An isoleucine lay at the center of the binding site on the target, a PTS EIIB type-2 domain-containing protein from a Chloroflexota bacterium. It projected from a helix, with a glycine-rich stretch toward one end and an asparagine and lysines toward the other. A helical minibinder of 92 residues was modelled against this surface.

Target sequence: MVTKRADEVKLVVFVCEAGMGSSLIGANQLKKRIKDAKLDVRVIHSPVNEIPAETDIVVAHEGLAARARKVAPSAVVLTFRNFMNNTASDQLLRSLIAGEQISADGQSS

Starting binder: SMMLKAAIRRNMRKIRRGMREVDALGPTRHARAIRRAVENIEGMARAAQADPNASDRALRDLVIFQMLFLEVQENYAAERRAELRAAGRLPS

In silico complex, binder last:
């Protein structure tokens, strides 16, 4: 199971589907929350097949999770079911602020 | 409701204006993704306008989606302007 310490997270990738505004919105909201919290973490969006090798955290809709894990096996893949209630982004932000370890196990709610 | 459909039309005009701003800052991969999303949002707006039985919940969700997408366009434009200024490619 892949885990990351909060202090080693530098790059978060929000995985998007082609032409979907919801992924762009999600990435934009997460980027703003990270900036407001003054965290030194980059957030970008990317198609699943173009996830950078240096990615620490992937945020993806659960329907893309298996592909994201295959493309980025060294990243923690956090999933959400609903763009309007993105639990993956909420949990990630909480863990980064608290300095807690990040893993997919922390997503059970 | 007629008020929510009017809000959808208003927001769509704003999104089209925002897309002109994005386009004016030059082509990028991110700008192309934004344009594709605008096309999809236009389709959703047309479908909502054409459906006399659209629920108020569905209409409200679309209004909120459009407002959040305007933030995407605004943030992209602000970041892109800053990049162009730093590169000497945009007047201050």
């Amino acid at each position: 199971m892949v885990t990351k310490r909060a202090d080693e997270v530098k790059l978060v990738v929000f995985v998007c589907e082609a032409g979907m505004g919801s992924s762009l919105i999600g990435a934009n909201q997460l980027k703003k929350r990270i900036k407001d919290a003054k965290l030194d973490v980059r957030v970008i969006h990317s198609p699943v097949n173009e996830i950078p090798a240096e990615t620490d955290i992937v945020v993806a809709h659960e329907g893309l999770a298996a592909r994201a894990r295959k493309v980025a096996p060294s990243a923690v893949v956090l999933t959400f079911r609903n763009f309007m209630n993105n639990t993956a982004s909420d949990q990630l932000l909480r863990s980064l602020i608290a300095g807690e370890q990040i893993s997919a196990d922390g997503q059970s709610s | 409701s007629m008020m929510l459909k009017a809000a959808i039309r208003r927001n769509m005009r704003k999104i089209r204006r925002g897309m002109r701003e994005v386009d004016a800052l030059g082509p990028t991969r991110h700008a192309r993704a934004i344009r594709r999303a605008v096309e999809n949002i236009e389709g959703m707006a047309r479908a909502a306008q054409a459906d006399p039985n659209a629920s108020d919940r569905a209409l409200r969700d679309l209004v909120i989606f459009q407002m959040l997408f305007l933030e995407v366009q605004e943030n992209y434009a602000a970041e892109r302007r800053a990049e162009l200024r730093a590169a000497g490619r945009l007047p201050s």

All structures and effects described here were computed rather than measured, and each outcome reflects how a predicted interface was rated.

At the start, F65, L68, F69 and V72 of the binder's third helix surrounded that isoleucine, target I25. Farther along, N75 hydrogen-bonded to target N28, and E79 formed a salt bridge with target K31. From the second helix, N40 bonded to the backbone of target G19, H30 met target H45, and R29 paired with target E50. Each step introduced replacements into the parent, the best design up to that point.

Step 1 combined H30Y, A37Y, E71N and E79W, and predicted affinity decreased sharply. No reliable binding arrangement emerged. A37 had lain close to target G19, G21 and L24, where tyrosine may not have fitted, and tryptophan could not replace the salt bridge from E79 to target K31. No single replacement could be blamed, and the parent was retained.

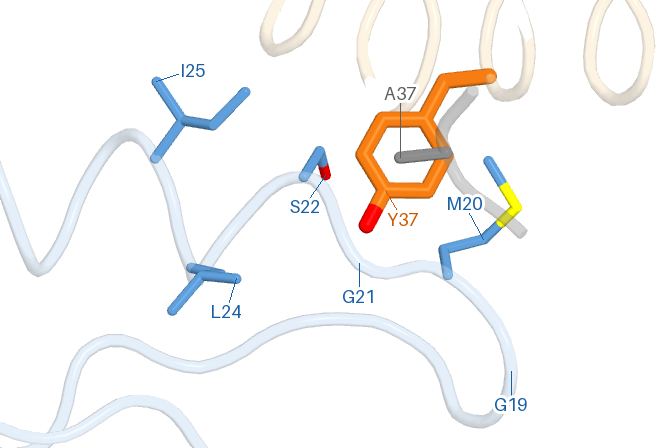
A37Y beside target G19, G21 and L24, with the old side chain gray, the new one orange and target residues blue. Each close-up shows one of several predicted models, with close polar atoms joined by dashes; the text counts only contacts that most of the models share.

Step 2, I34H, was computed to be highly unfavorable. Isoleucine had only grazed target L24, yet the histidine variant could not be placed with confidence. So marginal a contact did not explain the loss.

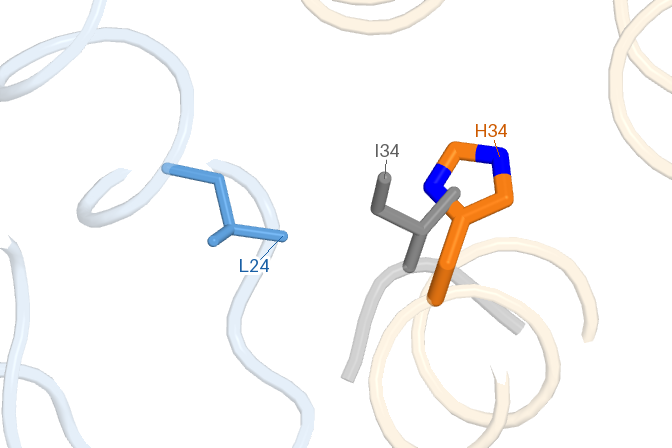
I34H near target L24, with the variant superimposed on the parent's pose.

In step 3, Q73L and N75D were together predicted to stabilize the complex. D75 preserved the hydrogen bond and packing with target N28 and added a salt bridge to target K32, while binder F69 gained contact with target L24. Aspartate is nearly the shape of asparagine, so it plausibly supplied a complementary charge without disturbing the fit. Position 73 made no lasting target contact, although a contribution from leucine could not be excluded. Both replacements were carried forward.

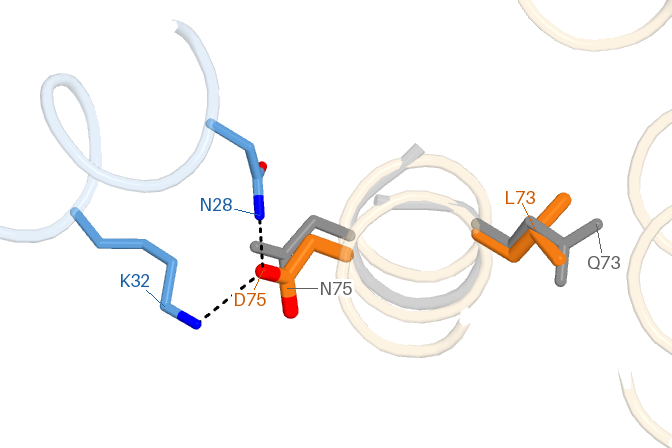
N75D and Q73L, shown with target N28 and K32.

Step 4 introduced D75W, and predicted affinity decreased greatly. The variant had no dependable docking position. A bulky, neutral indole cannot form a salt bridge with target K32, and it probably also disrupted the polar contact with target N28.

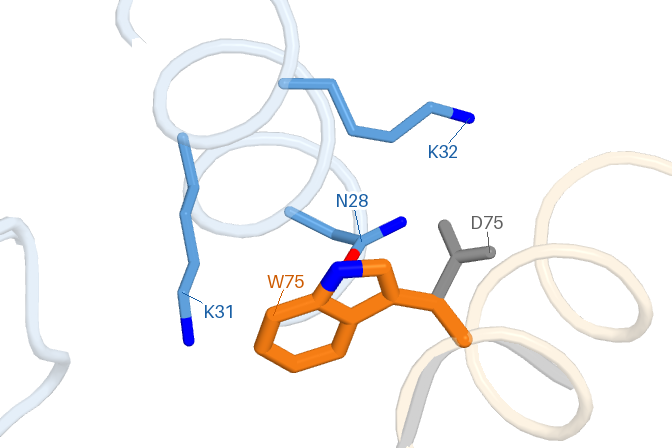
D75W overlaid on the parent's pose, with target N28, K31 and K32.

Step 5 joined P27D, H30D, I34H and A50G, a set computed to be favorable. H34 now rested against target L24, whereas D30 gave up most of the contact that histidine had made with target H45. Positions 27 and 50 did not engage the target. I34H had been strongly unfavorable in step 2, so its effect apparently depended on the surrounding sequence. All four replacements entered the parent, with no way to divide the credit.

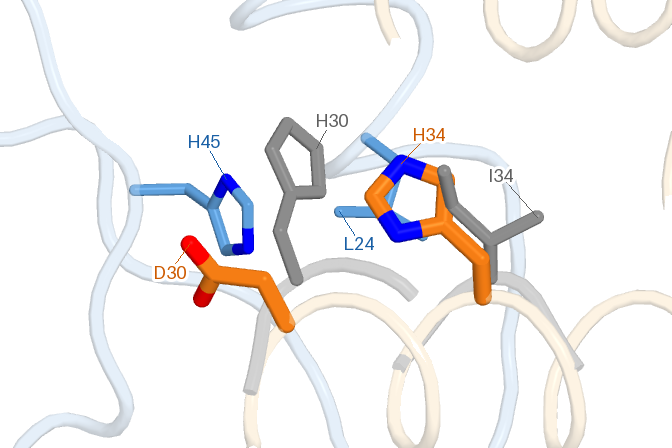
H30D and I34H, shown with target H45 and L24.

Step 6, A6R, left predicted affinity essentially unchanged. Neither side chain at this first-helix position made sustained contact with the target, and alanine was kept.

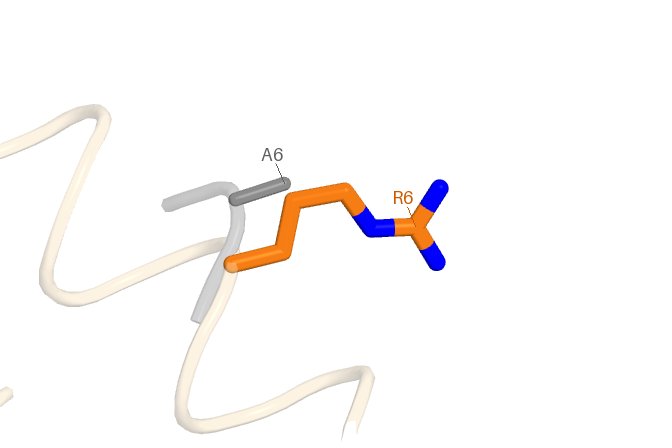
A6R, with no target residue near enough to show.

In step 7, E71W was predicted to destabilize the complex severely. In the parent, E71 formed a salt bridge with target K32, which tryptophan merely brushed. The result suggested that this lysine was best served by carboxylates at both binder positions 71 and 75.

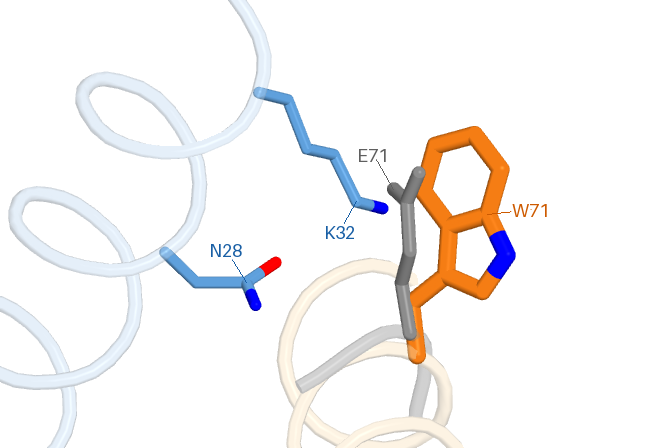
E71W beside target N28 and K32.

Step 8, G18A in the binder's first helix, was computed to be about neutral. Position 18 remained out of contact, and although binder R36 gained packing against target G19, the replacement was not adopted.

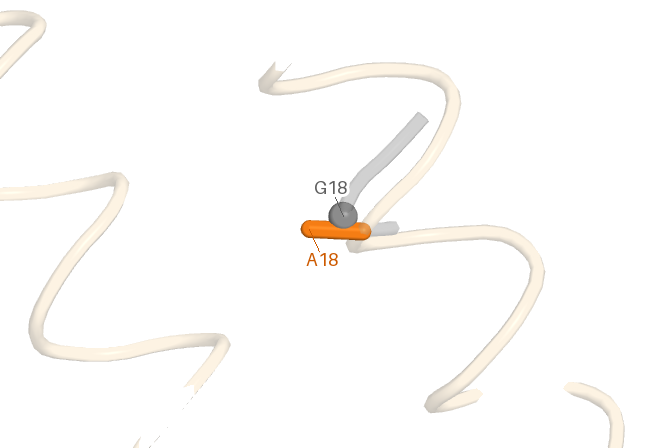
Binder G18A, with no target residue within drawing range.

Step 9 brought together R29M, N40Q, L68A and D75S, and predicted affinity decreased. M29 lost the salt bridge to target E50. S75 still hydrogen-bonded to target N28 but lost its packing there and the bridge to target K32. The longer Q40 shifted its backbone hydrogen bond from target G19 to G21, while A68 still touched target I25. The missing charge pairs were a likely cause, though neither was tested alone.

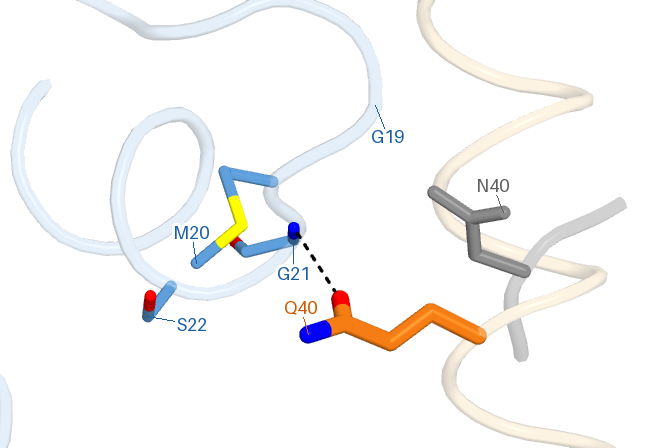
N40Q beside target G19, M20, G21 and S22.

Step 10 paired A37L with F65T and was computed to be very unfavorable. The binder's placement became uncertain. F65 had covered target G21, S22 and I25, a surface that a small, polar threonine would struggle to span. Leucine at 37 may also have crowded the backbone around target M20 and G21.

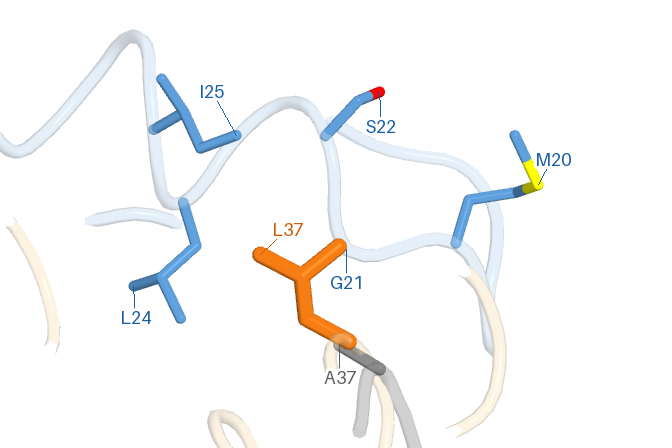
A37L near target M20, G21, S22, L24 and I25.

In step 11, T28D was predicted neither to stabilize nor to destabilize the complex appreciably. This binder loop position had no persistent partner on the target before or after, and threonine stayed.

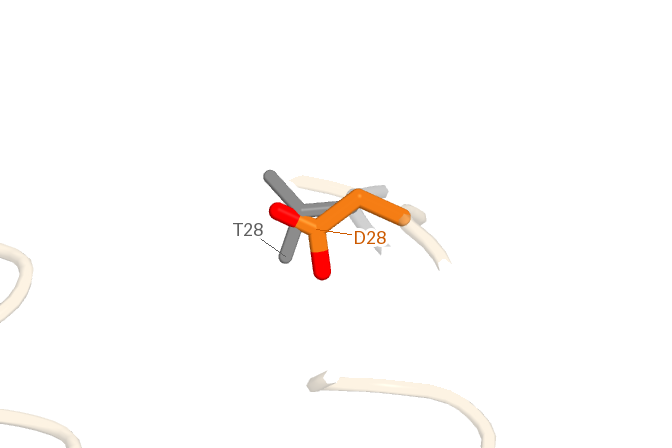
T28D, with no target residue close enough to appear.

With A37V and E71P in step 12, predicted affinity decreased steeply. V37 packed against target G19 and G21, but binder F65 lost contact with target S22, and binder F69 with target G21. P71 gave up the salt bridge to target K32. Because proline lacks a backbone amide hydrogen, it may also have distorted the helix carrying both phenylalanines.

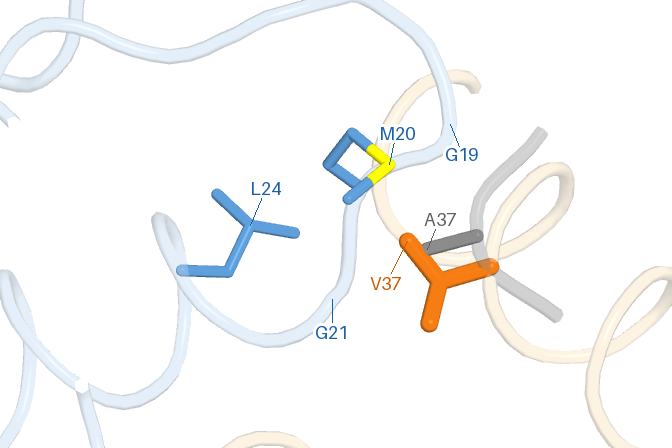
A37V beside target G19, M20, G21 and L24.

Step 13 comprised R36M, L68I, F69D and D75E, which were predicted to destabilize the complex greatly. No trustworthy arrangement was found. F69 had lain across target G21, L24 and I25, and burying a carboxylate there would cost it its hydration without offering a countercharge. That made F69D the likeliest cause, although the altered shapes facing target G19, I25 and N28 could have contributed.

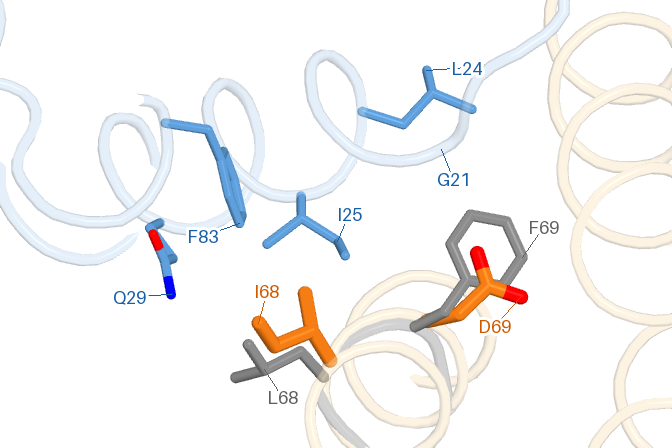
L68I and F69D superimposed on the parent's pose, with target G21, L24, I25, Q29 and F83.

In step 14, F65L, L68V, V72S and E79M were computed to be strongly unfavorable. The mode of binding was left unresolved. The first three replacements all shrank side chains around target I25, and the fourth removed the charge facing target K31. Hydrophobic coverage and charge pairing presumably suffered together.

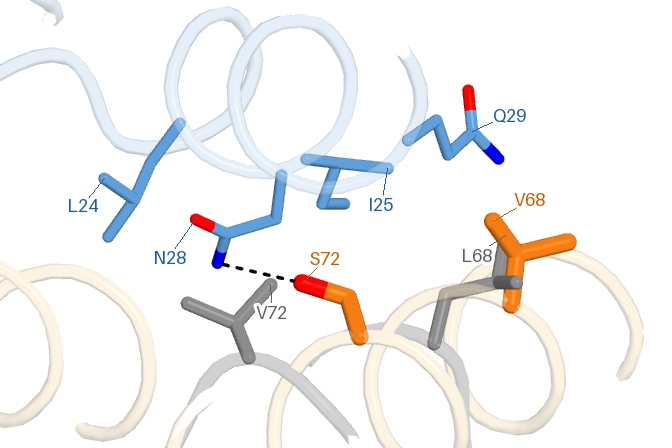
V72S and L68V, shown with target L24, I25, N28 and Q29.

Step 15 combined A6R with F69M, and predicted affinity decreased. Where phenylalanine had packed against target G21, L24 and I25, methionine only skimmed L24 and I25. Since A6R had been neutral alone and again made no steady contact, the loss was most reasonably assigned to F69M. A flexible nonpolar chain appeared to be a poor substitute for the broad, rigid ring.

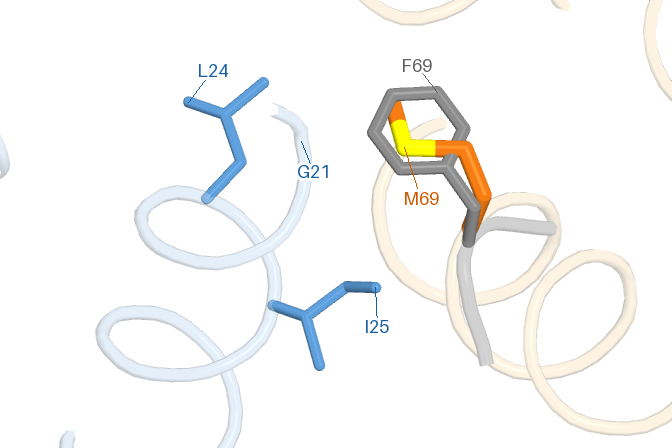
F69M beside target G21, L24 and I25.

Step 16 introduced D30Y, and predicted affinity increased. Aspartate had scarcely reached target H45, whereas tyrosine packed against it, probably because its longer aromatic side chain offered the imidazole a wider surface. Tyrosine had also occupied this position in step 1, where the accompanying replacements or the different parent may have masked its value. Y30 was carried forward.

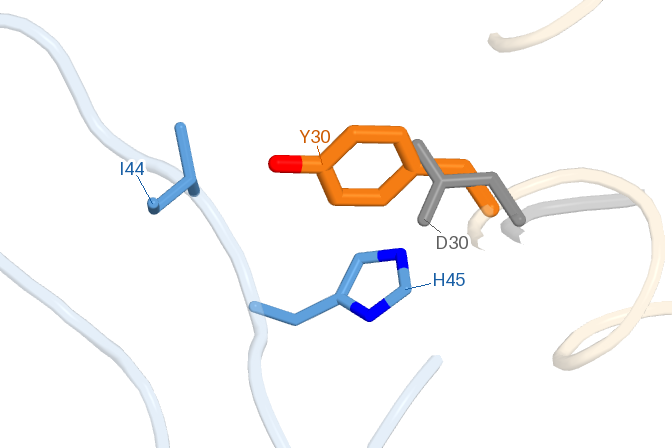
D30Y beside target I44 and H45.

Step 17, L68V, was computed to be unfavorable. Valine still contacted target I25, but binder D75 lost its packing against target K32. A shorter, beta-branched residue is less suited to a helix and may have shifted how the third helix sat on the target. Leucine was retained.

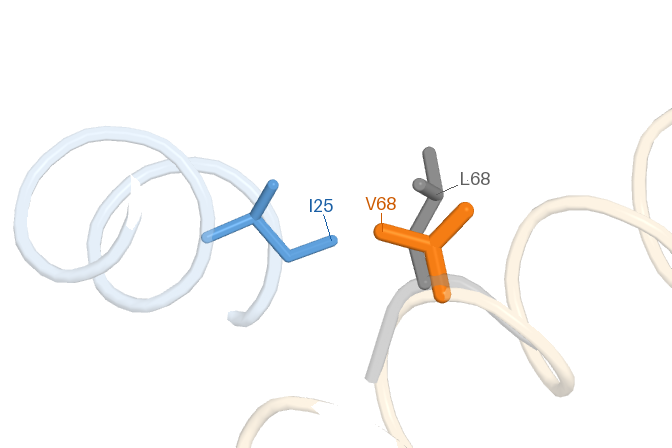
L68V beside target I25.

The best design was therefore the product of step 16. It carried P27D, H30Y, I34H, A50G, Q73L and N75D relative to the starting binder, its predicted affinity was far higher, and its interface was modelled with confidence.

Final binder: SMMLKAAIRRNMRKIRRGMREVDALGDTRYARAHRRAVENIEGMARAAQGDPNASDRALRDLVIFQMLFLEVLEDYAAERRAELRAAGRLPS

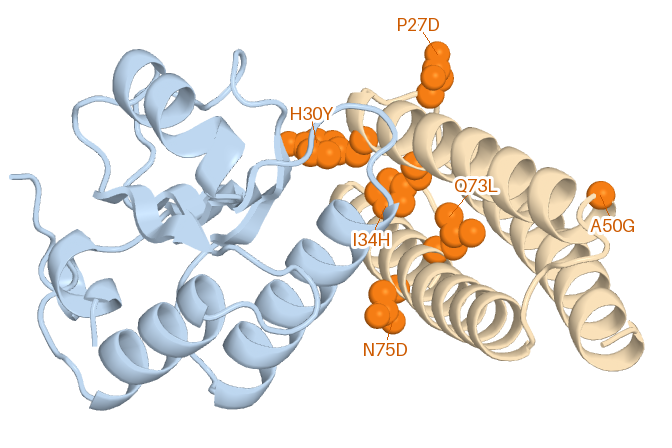
The final complex, with the target pale blue, the binder pale orange and side chains that differ from the start as orange spheres.

For this target, the predictions favored a hydrophobic center with an acidic flank. Binder F65, L68, F69 and V72 covered the helix around target G21, L24 and I25, with phenylalanine preferred to methionine at 69 and leucine to valine at 68. Beside them, binder E71 and D75 paired with target K32, D75 also bonded to target N28, and E79 paired with target K31. On the second helix, the favored arrangement placed a tyrosine at 30 against target H45, an asparagine at 40 on the backbone of target G19 and a small alanine at 37. Histidine at 34 suited target L24 only in some sequence contexts.

The predictions argued against trading the acids at 71 and 75 for bulky aromatics and against shrinking the hydrophobic center. They also disfavored polar or charged residues in that center, proline in the third helix and larger side chains at 37, although those changes were examined only in combination with others.